Antibody variants against a trypanosomatid rhodanese domain

The target is a rhodanese domain-containing protein from Trypanosomatidae.

Target sequence: MANYSYMSPDELVELLDRPGSFTKVAVVDCRDSDRDCGIIVNSISVPTISSTAEVYEELAKTLFGEKKEIAVFHCAQSLIRGPKGANRFALAQKKLGYSLPVVYLLCGGWEAFYSMYGDVRPDLMYV

Starting antibody Fv, numbered sequentially along each chain: VH: QVQLVQSGAEVKKPGASVKVSCKASGYTFTKNYIHWVRQAPGQGLEWMGYIFPLYGVTKYNEKFKGKATMTSDTSASTAYMELSSLRSDDTAVYYCARQNIPNYSGFYWGQGTTVTVSS VL: DIVMTQSPSTLSASVGDRVTITCKASQSVDTVVAWYQQKPGKAPKLLISDGGKLQSGVPSRFSGSGSGTEFTLTISSLQPDDFATYFCQQNLKSPRTFGQGTKLEIK

Computed backbone of the complex, before any changes:
């Protein structure tokens, strides 16, 4: 049973284009060494392979304190590291009694996002 | 019941092309990755790439860029892999396989398609 | 690319034996390793997924363990149906890579 909802690349772009999105939306990148190929602007690096439960608890405290409304997790394909990171974060939220931010997984991950938007929206990424 | 059923064996001459099909049933086709893996006679398994049918997004192993083209037809729940400019060392069994998010599982394989390239 | 190295390449054993096949990754893959059984002329069959999860319909004599860079597949009491080739696979990131295989033969 997943503790997150899916978000398409189109939906993420729409979300990031809203005024004030940086204060309300966190993008959490669960990749590790393969993050070097390019990132979504202002994404937070939380590698699943090396992050402990304490890291997710601190992230939950930080995002709640910053009044984030939405957290969007992803990895390269959003098959392994992304779902694991999102679930671990949601577990930390439950432990701390937080209901926000609402947790999403970017469907298709960085690879789908870059494939669809790399040419037309370079402003949303650093490649 | 989840099934991946591949097209039948092919015998081709060098320089020809071949298109292998992989028809899926028993799951939501668009929300699962379809991988392609080859196995040359007496050899191990070699990952060729994937297609994510929901968005039509592909990723190729660098070794097969320009050789393989992966596509899908969502209305037919079918993935395709086309090999171009066939050479004798392209002789192998080609497998499609699915992978989905909910169980972090490995691959669930089709039966394989034997492609033989002989002069 | 993450290199998956299996040992041994060939293993001879008798029915009833306990056998262990190992797989080493060239860098950490967390727990994200799958094990497959392949019989001649057949597609690989998934036995064990991420974190040692036994797949439905796979006999309980099969088990998997490991994390980071070292992984094992164990068959606690070998049966006639278990003679086959076994592959490990890292499934953490692309390109997906497989071990070279271990052929388990009857002694």
């Amino acid at each position: 049973m997943a503790n997150y909802s899916y978000m398409s690349p189109d939906e993420l772009v729409e979300l990031l284009d809203r005024p004030g999105s940086f204060t309300k939306v966190a993008v959490v990148d669960c990749r590790d060494s393969d993050r070097d190929c390019g990132i979504i602007v202002n994404s937070i690096s939380v590698p699943t392979i090396s992050s402990t439960a304490e890291v997710y608890e601190e992230l939950a405290k930080t995002l709640f304190g910053e009044k984030k409304e939405i957290a969007v997790f992803h990895c390269a394909q959003s098959l392994i590291r992304g779902p694991k990171g999102a679930n671990r974060f949601a577990l930390a939220q439950k432990k701390l009694g937080y209901s926000l931010p609402v947790v999403y997984l970017l469907c298709g991950g960085w690879e789908a996002f870059y494939s669809m938007y790399g040419d037309v929206r370079p402003d949303l990424m650093y490649v | 019941q989840v099934q991946l059923v591949q097209s039948g064996a092919e015998v081709k001459k060098p320089g020809a092309s071949v298109k292998v099909s992989c028809k899926a049933s028993g799951y939501t086709f668009t929300k699962n990755y379809i991988h392609w893996v080859r196995q040359a006679p007496g050899q191990g398994l070699e990952w060729m790439g994937y297609i994510f049918p929901l968005y039509g997004v592909t990723k190729y192993n660098e070794k097969f860029k320009g050789k393989a083209t992966m596509t899908s037809d969502t209305s037919a729940s079918t993935a395709y892999m086309e090999l171009s400019s066939l050479r004798s060392d392209d002789t192998a069994v080609y497998y499609c396989a699915r992978q989905n998010i909910p169980n972090y599982s490995g691959f669930y394989w089709g039966q394989g398609t034997t492609v033989t390239v002989s002069s | 690319d993450i290199v998956m190295t299996q040992s041994p390449s060939t293993l001879s054993a008798s029915v009833g034996d306990r056998v262990t096949i190992t797989c080493k990754a060239s860098q950490s893959v967390d727990t994200v390793v799958a094990w497959y059984q392949q019989k001649p002329g057949k597609a690989p069959k998934l036995l064990i997924s991420d974190g040692g999860k036994l797949q439905s319909g796979v006999p309980s004599r099969f088990s998997g363990s490991g994390s980071g860079t070292e992984f094992t597949l164990t068959i606690s009491s070998l049966q006639p149906d278990d003679f086959a080739t076994y592959f490990c696979q890292q499934n953490l990131k692309s390109p997906r890579t497989f071990g070279q295989g271990t052929k388990l033969e009857i002694k």

The structures here are predicted, and every verdict on binding comes from a computed assessment of their interfaces, not from measurement.

The first design mutates VH Ser105 to Tyr. Versus the starting antibody, this variant is predicted to be the stronger binder. The serine, in CDR-H3, makes no lasting contact, whereas the tyrosine rests against Ile80 in a target loop. Covering that hydrophobic side chain may be what helps in this setting. The mutation is carried forward.

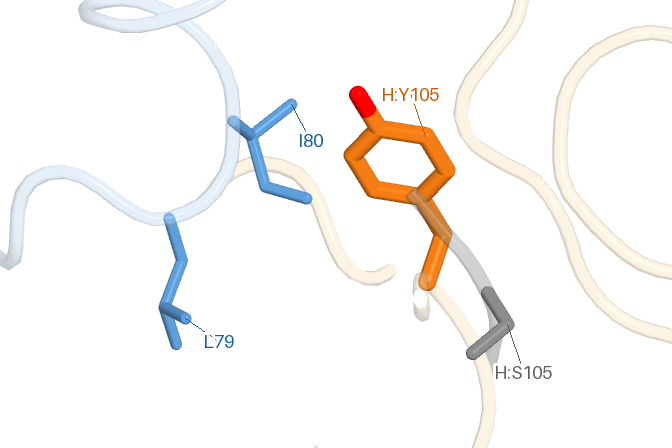
VH Ser105 to Tyr, with the old side chain in gray, the new one in orange, and target Leu79 and Ile80 in blue. Only one of the repeated predictions is pictured each time, with dashes for its possible hydrogen bonds; the text follows the consensus of the predictions, so the two can differ.

The next design mutates VH Val57 to Thr. What this does, in the prediction, is reduce binding. Both side chains lie against Ala112 and Ser115 on a target helix. Threonine has nearly the shape of valine but replaces a methyl with a hydroxyl, so this spot probably prefers a nonpolar surface. Valine stays.

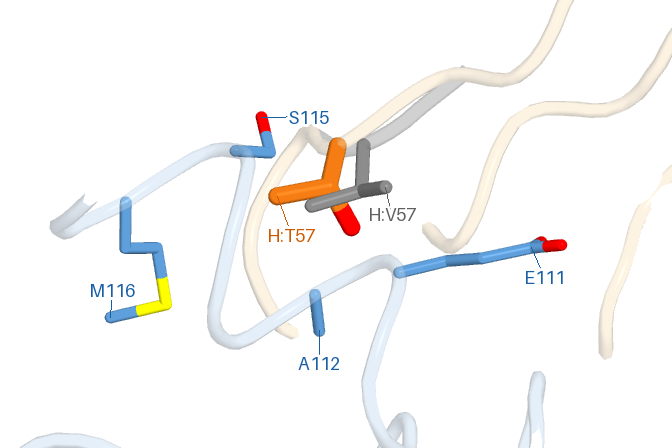
VH Val57 to Thr, with target Glu111, Ala112, Ser115 and Met116.

With VH Tyr55 mutated to Phe, predicted binding strength is far lower than for the best design so far. The tyrosine, in CDR-H2, nestles among target Pro9, Cys107 and Met116, while the variant cannot be placed reliably on the target. Only a hydroxyl is removed, and it has no evident hydrogen-bond partner, so the contacts do not explain the loss. Tyrosine is retained.

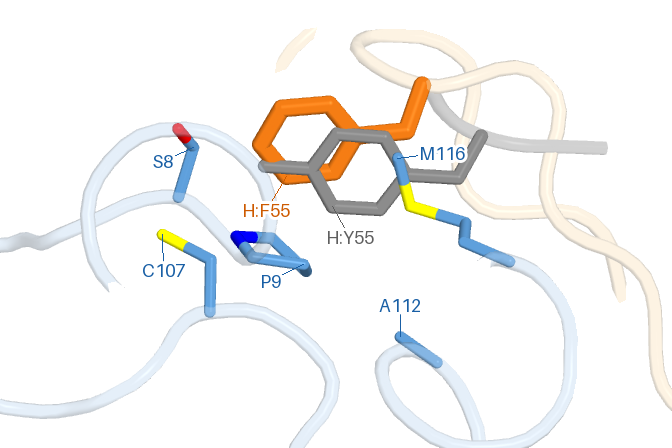
VH Tyr55 to Phe, with target Ser8, Pro9, Cys107 and Met116.

Another design mutates VL Asp30 to Tyr. Versus the best design so far, it is expected to be a much weaker binder. The aspartate, in CDR-L1, forms a salt bridge with target Arg88, and with tyrosine no dependable binding arrangement emerges. Losing a negative charge beside a basic patch may be responsible, as may the added bulk. The mutation is dropped.

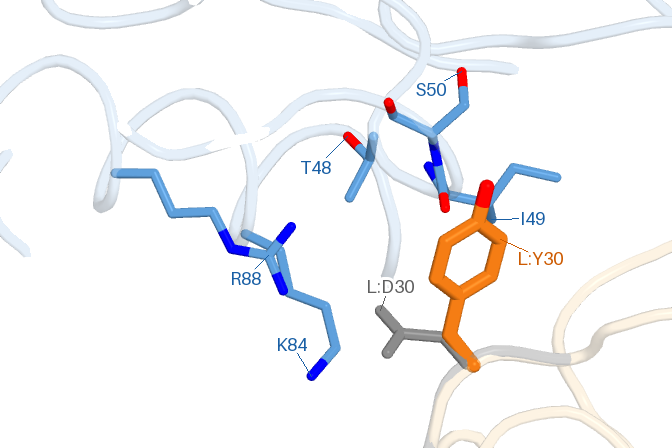
VL Asp30 to Tyr, laid onto the earlier design's pose, with target Ile49, Lys84 and Arg88.

What mutating VL Lys93 to Tyr does, as modelled, is boost binding. The lysine, in CDR-L3, forms a salt bridge with target Asp32 and a hydrogen bond with Ser33, but it also lies against the positively charged Arg81. Tyrosine hydrogen-bonds to Asp32 and contacts Asp32, Asp34 and Arg81, so it plausibly fills the site without the repulsion. Nearby, VL Asp30 gives up its bridge to target Arg88 and meets Ile49. This becomes the best design so far.

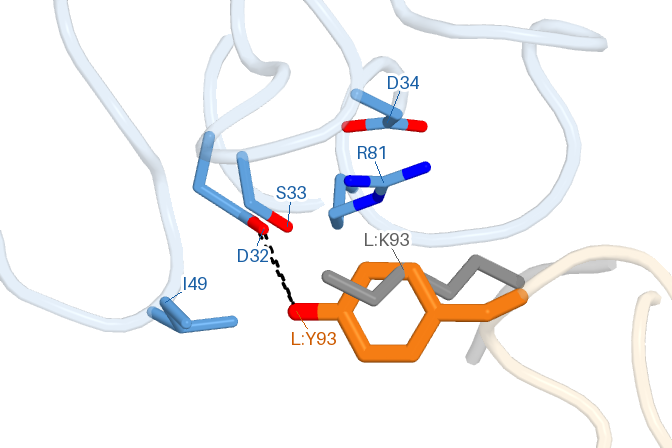
VL Lys93 to Tyr, with target Asp32, Ser33, Asp34 and Arg81.

For the design mutating VH Tyr50 to Arg, computed binding strength is far below that of the best design so far. The tyrosine leans on target Gln77 and hydrogen-bonds to Glu111. Arginine could in principle pair with that glutamate, yet the variant yields no trustworthy complex. VH Lys59 already bridges to Glu111, so another positive charge may be a poor trade for the ring. Tyrosine stays.

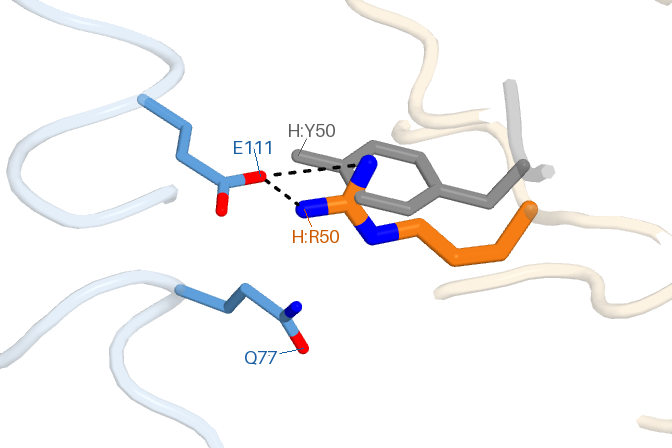
VH Tyr50 to Arg, with target Gln77 and Glu111.

The next design mutates VH Tyr33 to Asn. Against the best design so far, it is predicted to be much the weaker binder. The tyrosine, in CDR-H1, covers target Gln77 and Leu79 and hydrogen-bonds to the Gln77 backbone. Asparagine still hydrogen-bonds to Gln77 but loses the packing, which suggests that a polar link cannot replace the ring. The salt bridge from VH Lys59 to target Glu111 also disappears, as does the contact of VL Tyr93 with target Asp34. The mutation is set aside.

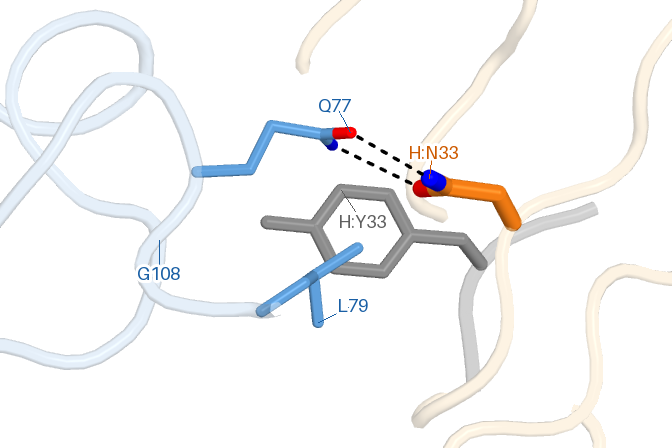
VH Tyr33 to Asn, with target Gln77, Leu79 and Gly108.

The computed effect of mutating VH Pro102 to His is to strengthen binding. The proline has no steady partner on the target, while histidine reaches Tyr6 on a target strand, a residue that VH Ile101 also touches. Contact between the two rings probably extends this patch of the interface. The histidine is carried forward.

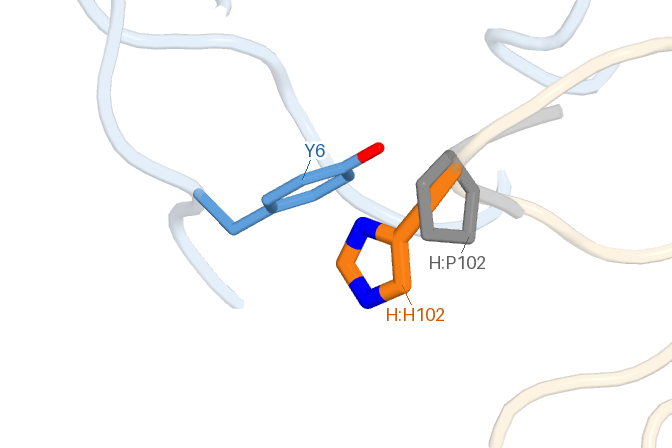
VH Pro102 to His, with target Tyr6.

With VH Tyr55 mutated to Glu, expected binding strength is far lower than for the best design so far. The tyrosine now touches target Ser8 as well as Pro9, Cys107 and Met116, whereas the glutamate variant has no well-defined position on the target. This largely nonpolar patch probably offers little to offset the cost of burying a charge. Tyrosine is kept.

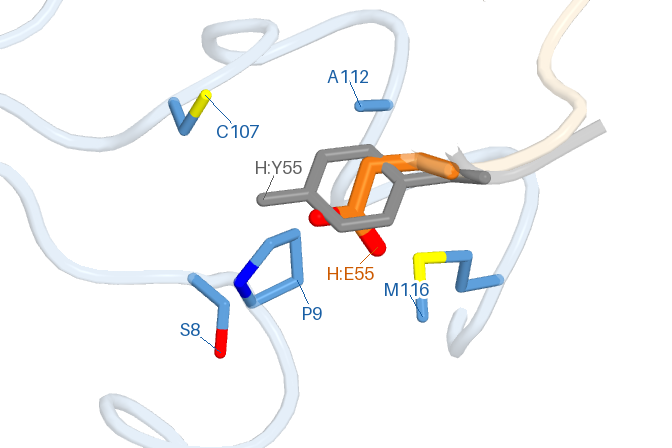
VH Tyr55 to Glu, with target Ser8, Pro9, Cys107 and Met116.

Another design mutates VH Gln99 to Tyr. Versus the best design so far, it is modelled as a far weaker binder. The glutamine, at the base of CDR-H3, sits against target Leu79. A large ring may not fit there, although the variant's complex is too uncertain to confirm any crowding. Glutamine stays.

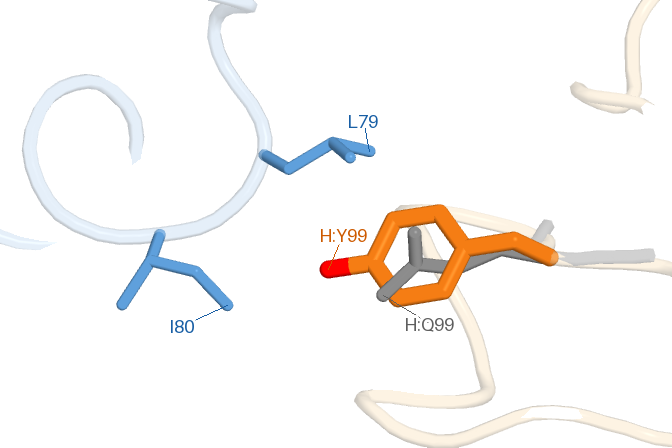
VH Gln99 to Tyr, laid onto the earlier design's pose, with target Leu79 and Ile80.

What mutating VL Asp30 to Asn does, by prediction, is sharply reduce binding. At this stage the aspartate touches target Ile49 and forms a salt bridge with Lys84 on a target helix. With asparagine, the antibody finds no convincing placement. Because the two side chains are so close in size, the lost negative charge is the likeliest cause, which also fits the tyrosine result at this position. Aspartate is retained.

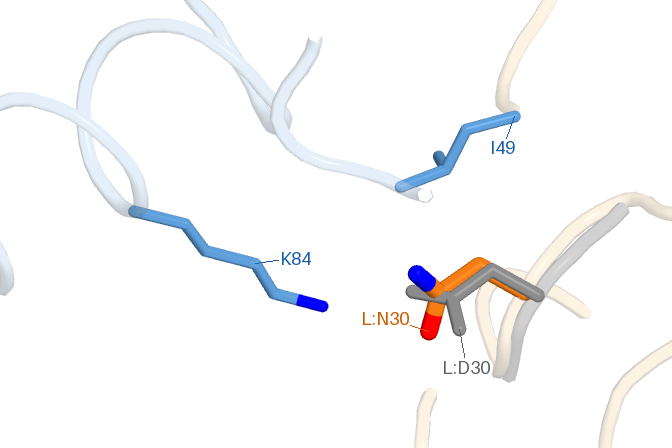
VL Asp30 to Asn, laid onto the earlier design's pose, with target Ile49 and Lys84.

For the design mutating VH Tyr104 to Pro, modelled binding strength is higher than for the best design so far. The tyrosine contacts target Ile80, whereas proline settles against the neighboring Leu79. Proline restricts the backbone and may hold CDR-H3 in a shape that suits this hydrophobic loop. The gain comes despite the loss of a salt bridge between VL Asp50 and target Lys84. Proline is carried forward.

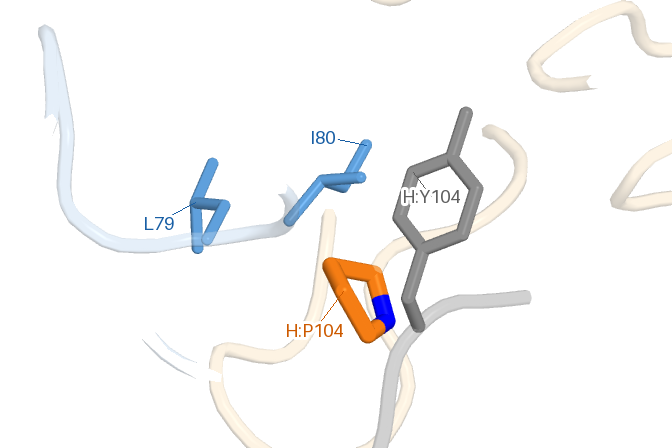
VH Tyr104 to Pro, with target Leu79 and Ile80.

The next design mutates VH Tyr33 to Phe. Versus the best design so far, it is predicted to be about an equally good binder. Phenylalanine loses the hydrogen bond to the target's Gln77 backbone but still covers Gln77 and Leu79, and VL Asp50 regains its bridge to target Lys84. Together with the asparagine result, this suggests that the ring matters more here than the hydroxyl. With no clear gain, tyrosine stays.

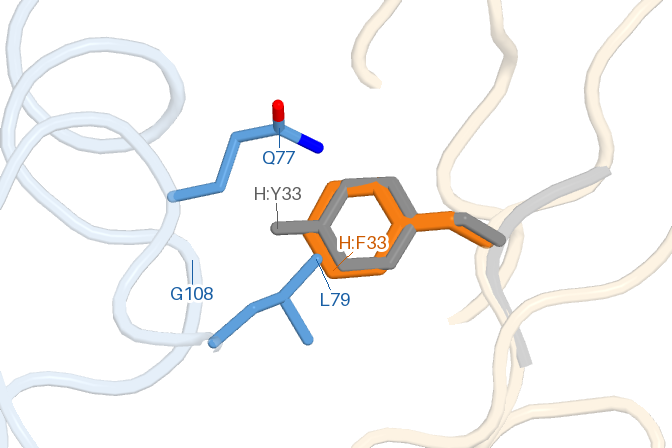
VH Tyr33 to Phe, with target Gln77, Leu79 and Gly108.

The expected effect of mutating VH Tyr105 to Ser is to weaken binding. Serine gives up the contact with target Ile80, which VH Pro104 now touches. Elsewhere, VH Tyr50 loses its hydrogen bond to target Glu111, VH Tyr55 parts from target Ser8, and VH His102 from target Tyr6, suggesting a wider loosening. Tyrosine is kept.

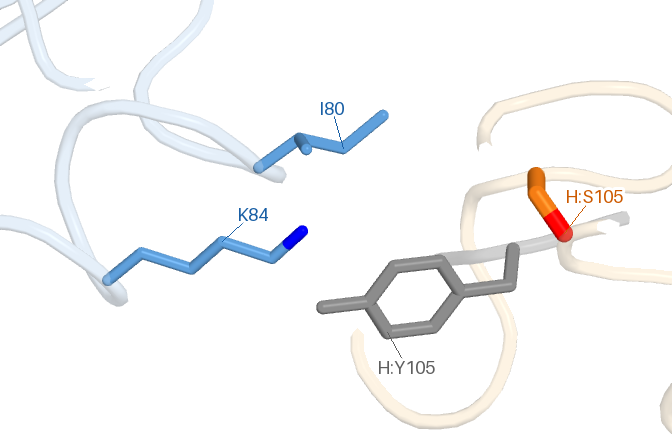
VH Tyr105 to Ser, with target Ile80 and Lys84.

With VH Tyr105 mutated to Gly, predicted binding strength is roughly level with the best design so far. Glycine also leaves target Ile80 to VH Pro104, and VL Asp30 loses touch with target Ile49, but the other contacts lost with serine survive. The ring therefore seems dispensable in this setting, perhaps because glycine permits a loop shape that serine does not. The mutation is not adopted.

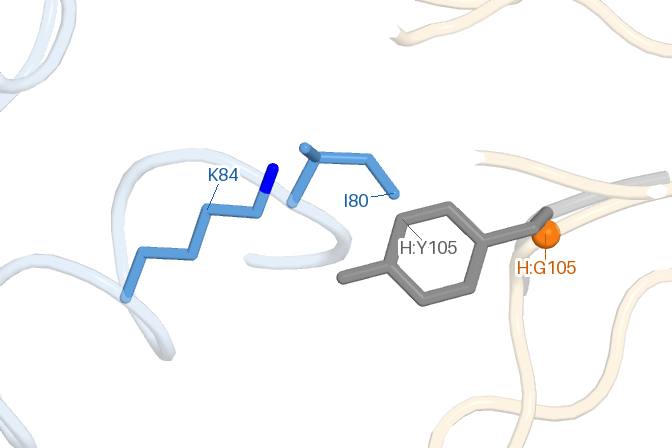
VH Tyr105 to Gly, with target Ile80 and Lys84.

The best design overall combines VH Pro102 to His, VH Tyr104 to Pro, VH Ser105 to Tyr and VL Lys93 to Tyr. It is predicted to bind far more strongly than the starting antibody, through a confidently modelled interface.

Final sequence: VH: QVQLVQSGAEVKKPGASVKVSCKASGYTFTKNYIHWVRQAPGQGLEWMGYIFPLYGVTKYNEKFKGKATMTSDTSASTAYMELSSLRSDDTAVYYCARQNIHNPYGFYWGQGTTVTVSS VL: DIVMTQSPSTLSASVGDRVTITCKASQSVDTVVAWYQQKPGKAPKLLISDGGKLQSGVPSRFSGSGSGTEFTLTISSLQPDDFATYFCQQNLYSPRTFGQGTKLEIK

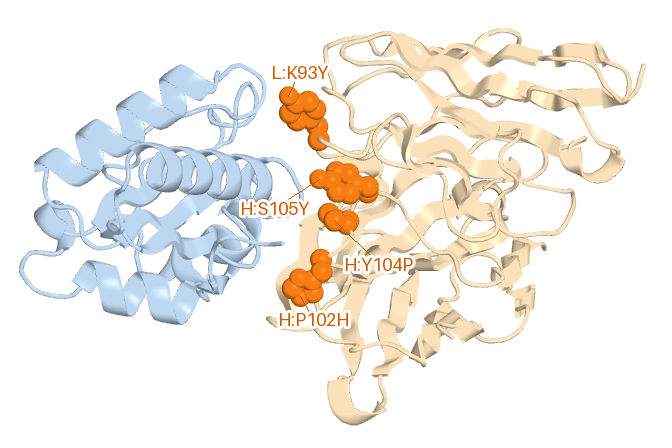
The whole final complex, with the target in pale blue, the antibody in pale orange and the side chains that differ from the start as orange spheres.

The predictions favor a binder that surrounds the target loop bearing Gln77, Leu79 and Ile80 with well-fitted side chains. That means an aromatic ring at VH 33, tyrosine at VH 50, glutamine at VH 99 and proline at VH 104. Tyrosine or glycine serves better than serine at VH 105, and histidine at VH 102 adds contact with target Tyr6. In CDR-H2, tyrosine at VH 55 suits the patch around target Pro9, Cys107 and Met116, while nonpolar valine at VH 57 suits the adjoining helix.

On the light chain, the predictions favor a negative charge at VL 30, near target Lys84, and a neutral tyrosine at VL 93, where acidic and basic target residues meet. They argue against arginine at VH 50, glutamate or even phenylalanine at VH 55, a small polar residue at VH 33 and a bulky ring at VH 99. Small changes call for care too: removing a tyrosine hydroxyl is tolerated at VH 33, but the same change at VH 55, like neutralizing VL Asp30, carries a large predicted cost.